Student: How does a binder grip a largely helical surface where positive charges lie among greasy side chains? My target is a rhodanese-like domain-containing protein from Candidatus Onthousia, and my binder is a nanobody, numbered sequentially rather than by an antibody scheme.

Target: MEIDYEEIKYLNNPNIIDIREHYLYERGHLKGSINIPLRVLRTMPDKYLSFDKIYYLICETGFNSKRLSTILNNKGYHTYSIKSGYEK

Starting binder: QVQLVESGGGLVQAGGSLRLSCAASGSISSDNSMGWYRQAPGKQRELVAAIDSDGNTYYADSVKGRFTISRDNAKNTVYLQMNSLKPGDTAVYYCNLIDWGSPDVSDYWGQGTQVTVSS

This is the structural model for those sequences.
């Protein structure tokens, strides 16, 4: 599932996960987001995610976060992909 | 192990067309995304276009309406048809693959192919 950032900014303390590589996260990221690179989150989702929480995934463009969100939701997680990513 | 080989780059005049190809070899699941990034000298690499195994596509705003990505899933080959080329499209174009069906997901990258658009 996809969502615009404009819809998230009104939420109280949303769980935003930036799936970009760490060096990109360090150069600039959404306030309040945490960095869990794509490979790490994909490989070990149960280490970082709870079935009881909603997570908002962001990448550079929204393309990879859309696919990862679909995969995670098929496993029973509750995730959204932020449209257009960080650079848009 | 996956290897990506790009082809189809070259020198073309503004307004012209090129078709890039990227063939992926090795053990690749049916659930993968392939795409094209480009990098001009002194600039960061940017995603130009991508396509997943379901046919969903992405295009950067700078190329929408001019570039078309397509794939042949049986050959694990992605194509980028580049029309109405501009000097600003000059860059090295890199093929990328993400294998979503592998538990050891890694980005795979080609060596790159040069596209030069002269005015």
């Amino acid at each position: 599932m996809e969502i615009d950032y404009e819809e998230i900014k009104y939420l109280n303390n949303p769980n935003i996960i930036d799936i970009r590589e760490h060096y990109l996260y360090e150069r600039g990221h959404l306030k309040g987001s945490i960095n869990i690179p794509l490979r790490v989150l994909r490989t070990m989702p149960d280490k970082y995610l709870s079935f009881d929480k909603i997570y908002y995934l962001i990448c550079e463009t929204g393309f990879n976060s859309k696919r990862l969100s679909t995969i995670l939701n098929n496993k029973g997680y509750h995730t959204y992909s932020i449209k257009s990513g960080y650079e848009k | 192990q996956v290897q990506l080989v790009e082809s189809g780059g070259g020198l073309v005049q503004a307004g012209g067309s090129l078709r890039l190809s990227c063939a992926a070899s090795g053990s690749i699941s049916s659930d993968n995304s392939m795409g094209w990034y480009r990098q001009a000298p002194g600039k960061q690499r940017e995603l130009v276009a991508a396509i997943d195994s379901d046919g969903n596509t992405y295009y950067a705003d700078s190329v929408k309406g001019r570039f078309t990505i397509s794939r042949d899933n049986a050959k694990n080959t992605v194509y980028l048809q580049m029309n109405s080329l501009k000097p600003g499209d000059t860059a090295v174009y890199y093929c990328n693959l993400i294998d979503w069906g592998s538990p050891d997901v890694s980005d795979y990258w080609g060596q790159g192919t040069q596209v030069t658009v002269s005015s």

Tutor: It has to accommodate both kinds of chemistry. At the start, binder D31 and D54 form salt bridges with target R67, while S33, A50 and Y58 rest against target F63. In CDR3, W100 lies among target L38, R42, N64, R67 and I71. All structures and outcomes here come from computation, with no experimental confirmation. Each design is compared with the parent sequence, the best one so far.

Student: What does D31->Y do in CDR1?

Tutor: It is predicted to be harmful. Tyrosine cannot replace the aspartate's salt bridge to target R67, and no reliable pose emerges. The missing charge or the added bulk could be responsible.

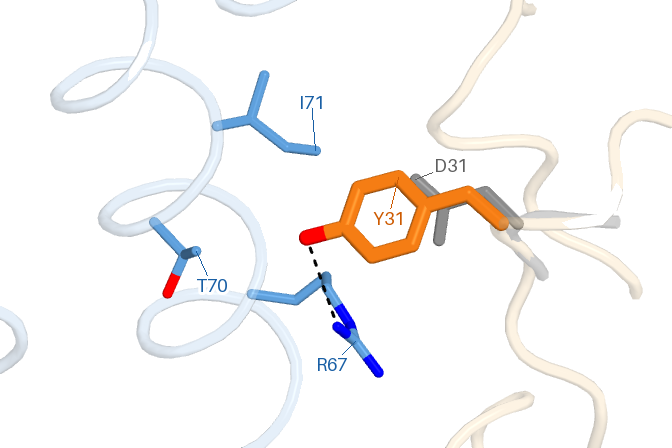
D31->Y near target R67, T70 and I71, with the old side chain gray, the new one orange and target residues blue. In every panel, a dashed line is a polar contact in that particular model; the discussion ignores those that don't recur across predictions.

Student: And I98->G + S106->P in CDR3?

Tutor: A large predicted loss. Binder I98 only grazes target L38 and N64, and S106 grazes R39, yet the variant's placement becomes uncertain. Glycine loosens a backbone and proline restricts it, so either might distort the loop.

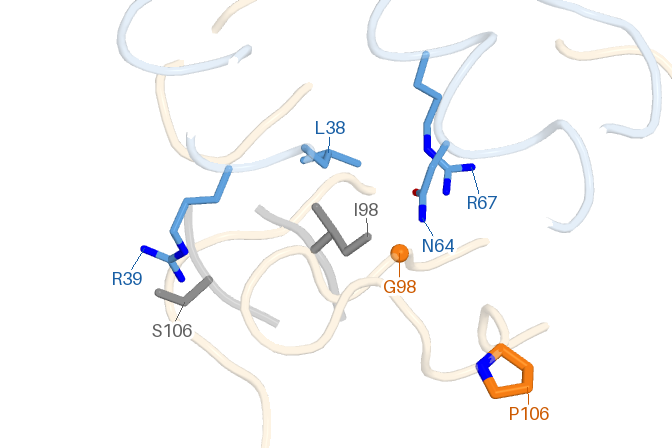
I98->G + S106->P with target L38, R39, N64 and R67.

Student: What about I51->V + V105->L?

Tutor: That brings a large predicted gain and becomes the parent sequence. Position 51 in CDR2 just brushes target F63 either way. In CDR3, V105 packs against target R42 and makes a backbone hydrogen bond to R39. Leucine lacks that bond here but lies against L38, R39 and R42. Its longer reach may explain the gain, though the swaps come together.

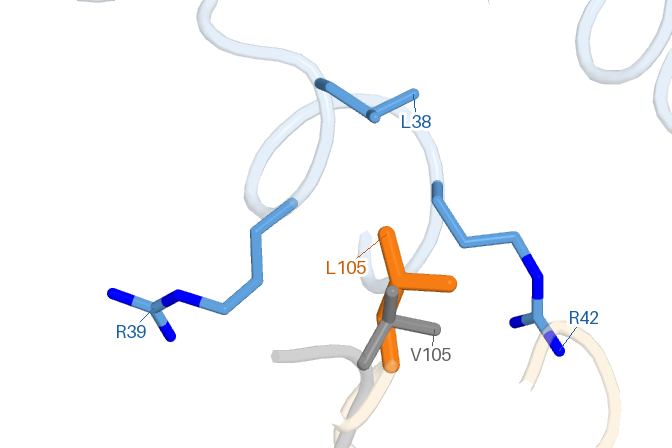
V105->L with target L38, R39 and R42.

Student: How does I98->L fare?

Tutor: It is predicted to be helpful, and is carried forward. Isoleucine lightly touches target N64, and leucine adds only a faint contact with L38. Elsewhere, backbone hydrogen bonds appear from binder S102 to target R42 and from L105 to R39. Moving the side chain's branch point may let CDR3 settle better.

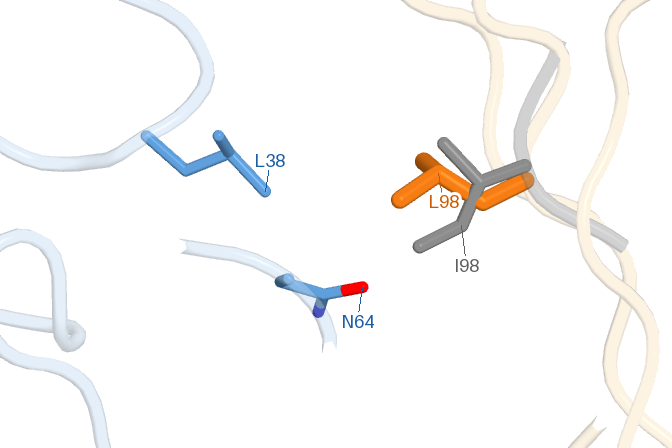
I98->L with target L38 and N64.

Student: What happens with N56->L in CDR2?

Tutor: It is predicted to be harmless, with no real gain, so the parent stays. Asparagine skims target F63 and K66, whereas leucine packs against R39, V40, T43 and M44 in a different pose. This therefore says little about leucine in the original setting.

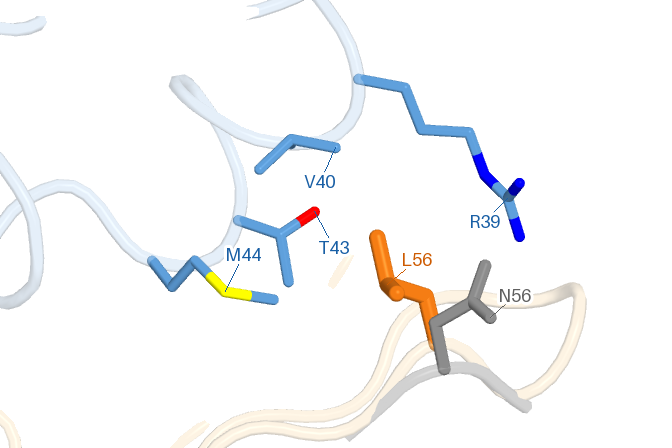
N56->L with target R39, V40, T43 and M44, the old binder laid onto the new pose.

Student: And D54->E + G101->S?

Tutor: The predicted loss is large. In CDR2, glutamate keeps the salt bridge to target R67. In CDR3, serine gives up glycine's light touch on R42, and neighboring S102 loses its backbone hydrogen bond to that arginine. Either swap might shift the loop.

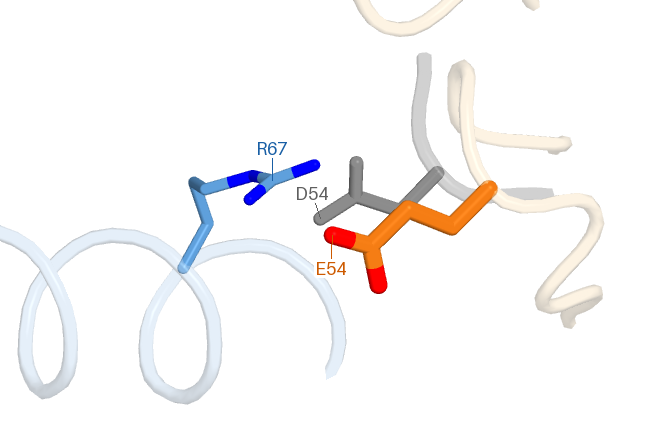
D54->E with target R67.

Student: Suppose the pair is S33->T + D54->E?

Tutor: That is predicted to be very harmful. In the parent, binder S33 sits against target F63 and D54 pairs with R67, but the variant has no dependable pose. Threonine's extra methyl might crowd the ring, although its effect cannot be separated from the glutamate's.

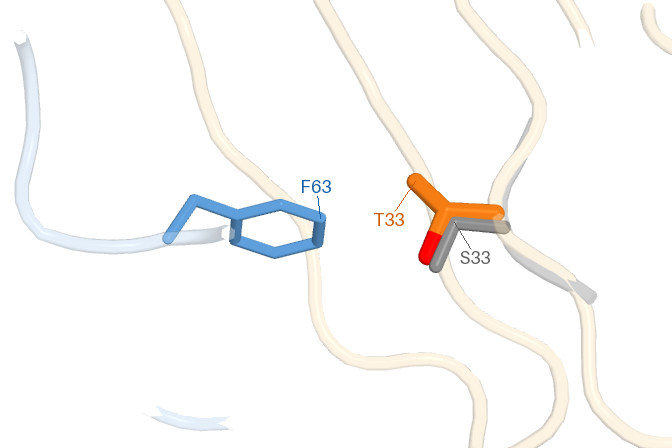
S33->T with target F63.

Student: What does Y58->Q do in CDR2?

Tutor: Alone, it causes a large predicted loss. Tyrosine covers target T61 and F63, and with glutamine the binder cannot be placed with confidence. A flexible amide is probably a poor substitute for that broad aromatic face.

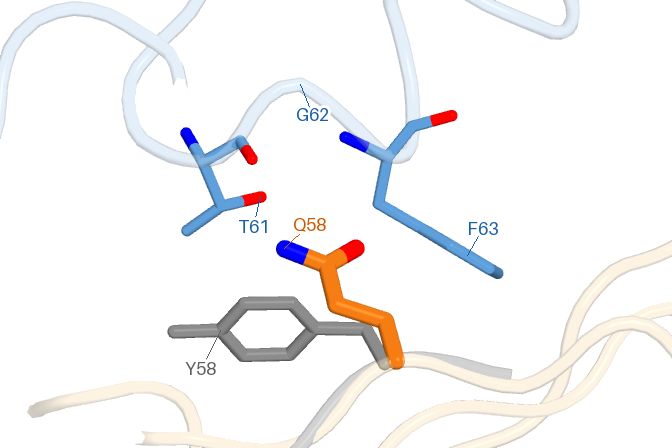
Y58->Q with target T61, G62 and F63, the variant laid onto the parent's pose.

Student: And A50->V + T57->S, in the same loop?

Tutor: They are predicted to be strongly harmful. Binder A50 packs against target F63 and T57 grazes it, while the variant has no trustworthy pose. Valine may be too bulky there, or the loop may miss threonine's methyl.

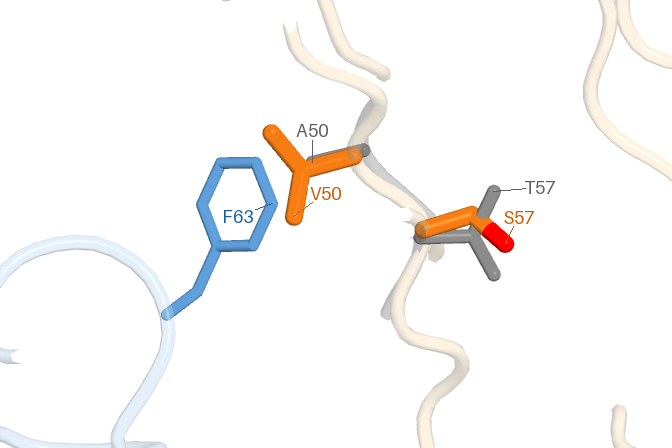
A50->V + T57->S with target F63, the variant laid onto the parent's pose.

Student: What does D54->E do by itself?

Tutor: It gives a predicted loss, milder than in either pairing. The salt bridge to target R67 survives, but binder S102 again loses its bond to R42. An extra methylene may shift the fit even when the charge is preserved. The comparison also suggests that G101->S and S33->T each add harm alongside glutamate.

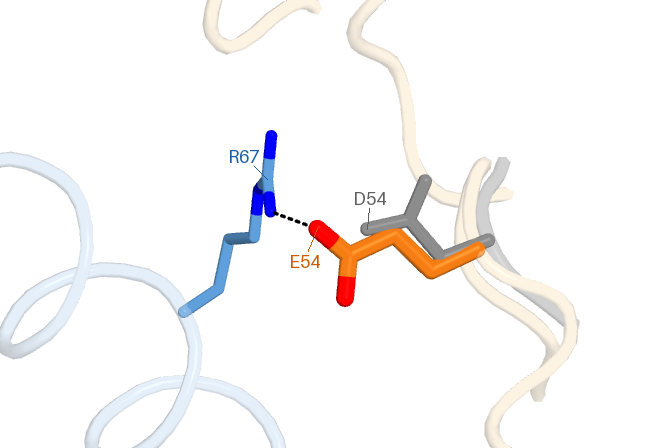
D54->E with target R67.

Student: How about D54->G + L105->I?

Tutor: Together they give a large predicted loss. Glycine abandons the salt bridge to target R67. Isoleucine still meets L38 and R42 but lacks leucine's backbone hydrogen bond to R39, and the bond from binder S102 to R42 goes too. With both loops affected, neither swap can take all the blame.

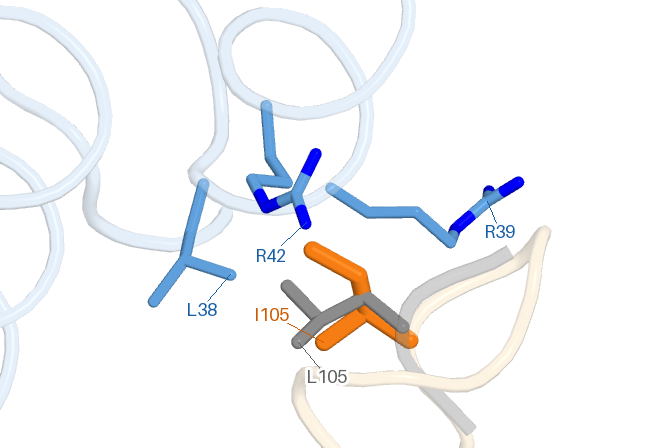
L105->I with target L38, R39 and R42.

Student: And V51->T + L105->V?

Tutor: This design is predicted to be very harmful. Threonine brushes target F63 much as valine does. V105 keeps the bond to R39 and packs on R39 and R42, but misses L38, while binder S102 loses its bond to R42. The shorter reach is a plausible cause, as is a new hydroxyl at 51.

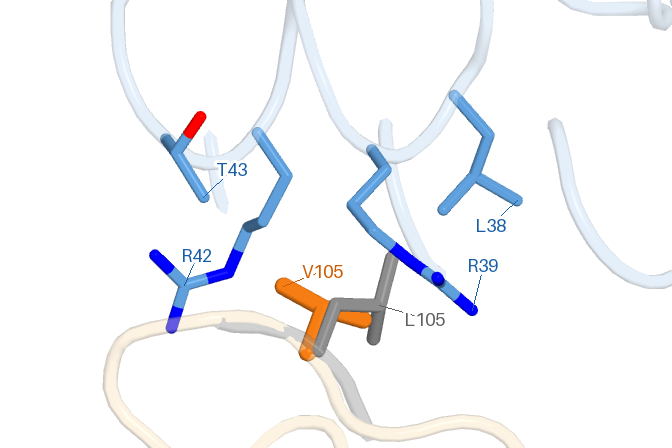
L105->V with target L38, R39, R42 and T43.

Student: What about N56->D?

Tutor: A predicted gain, making this the parent sequence. Where asparagine only skims target F63 and K66, aspartate forms a salt bridge with K66. The two side chains are nearly the same shape, so the charge is the likely benefit.

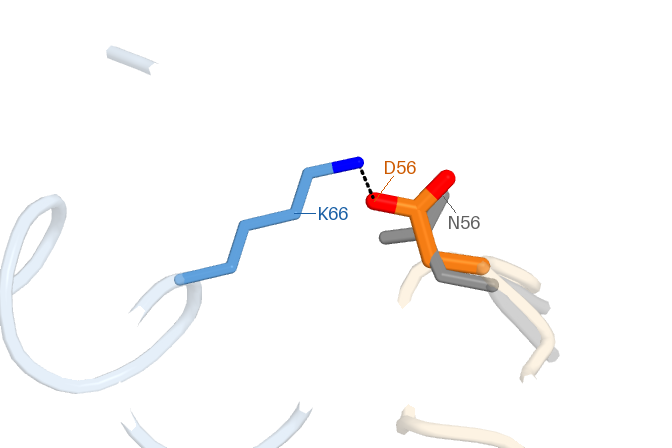
N56->D with target K66.

Student: How does L105->I fare alone?

Tutor: It is predicted to be strongly harmful. Leucine packs against target L38, R39 and R42 and bonds through the backbone to R39, whereas isoleucine keeps only the packing on R42. These are isomers, so shape seems to matter. Like valine, isoleucine branches next to the backbone, which may suit this spot poorly.

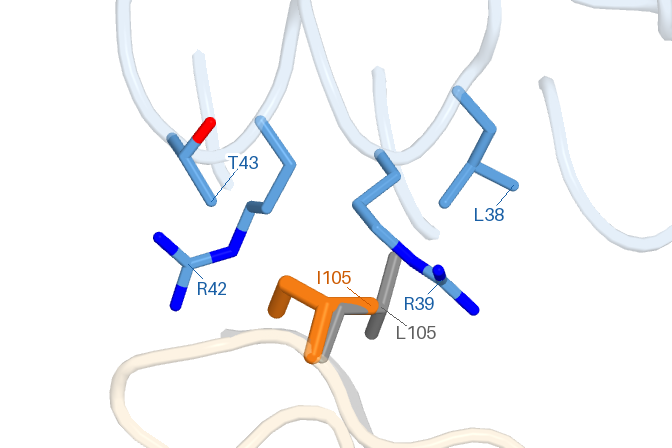
L105->I with target L38, R39, R42 and T43.

Student: And D52->E in CDR2?

Tutor: The result is a large predicted loss, with no convincing pose. Aspartate hardly touches target F63 and R67, so the contacts do not explain it. Perhaps the longer side chain upsets the loop's shape.

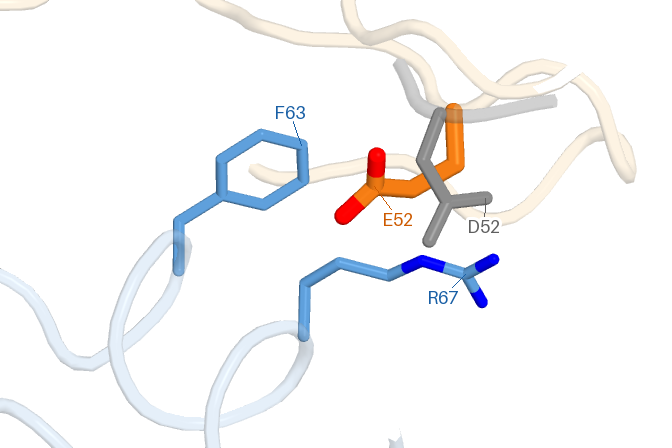
D52->E with target F63 and R67, the variant laid onto the parent's pose.

Student: What about D56->E + D104->Y?

Tutor: The pair is predicted to be harmful. Glutamate retains the salt bridge to target K66, and tyrosine in CDR3 retains the backbone hydrogen bond to R39. The contacts leave the loss unexplained, though removing an acid near target arginines might contribute.

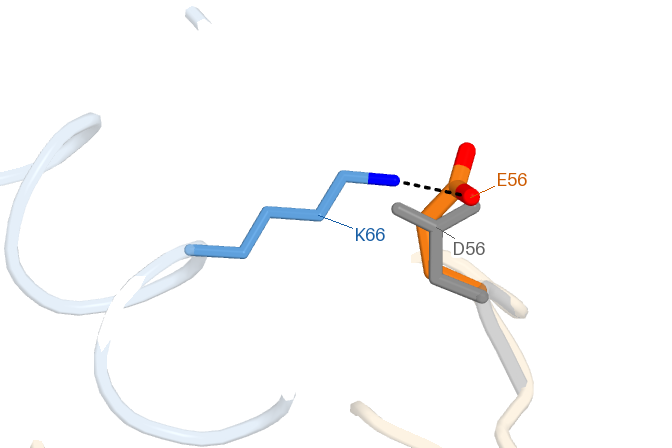
D56->E with target K66.

Student: Which design comes out best overall?

Tutor: The one carrying I51->V + N56->D + I98->L + V105->L. It is a large predicted gain over the start, with a confidently modelled interface.

Final binder: QVQLVESGGGLVQAGGSLRLSCAASGSISSDNSMGWYRQAPGKQRELVAAVDSDGDTYYADSVKGRFTISRDNAKNTVYLQMNSLKPGDTAVYYCNLLDWGSPDLSDYWGQGTQVTVSS

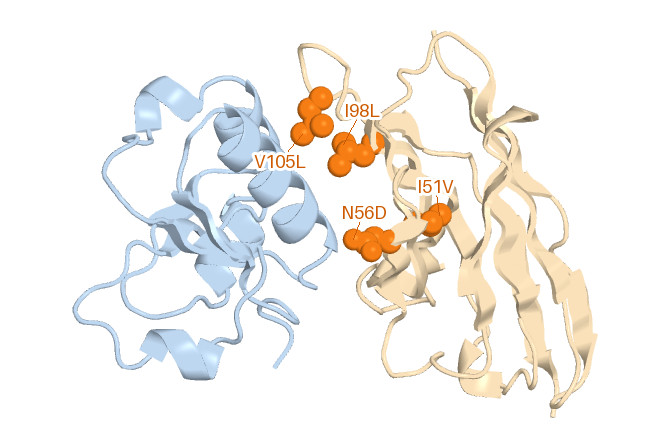
The final complex, with the target pale blue, the binder pale orange and the side chains that differ from the start as orange spheres.

Student: So what does this target want from a binder?

Tutor: The predictions favor short acids facing its positive charges: binder D31 and D54 against target R67, and D56 against K66. Around target T61 and F63, they favor the aromatic Y58. Small S33 and A50 also sit against F63, though swaps there come only in pairs, and framework L47 rests on T61.

In CDR3, they favor leucine at 105 across target L38, R39 and R42, and leucine at 98, which seems to support the loop. Binder W100, never varied, packs against target L38, N64, R67, L68 and I71. Backbone hydrogen bonds link binder W100 and S102 to target R42, and D104 and L105 to R39.

They argue against tyrosine at 31, glutamine at 58, glutamate at 52 or 54, and isoleucine or probably valine at 105. Glycine and proline together at 98 and 106 are also best avoided. Keeping the charge or the greasiness of a side chain is not enough here, since its length and branching also affect predicted binding.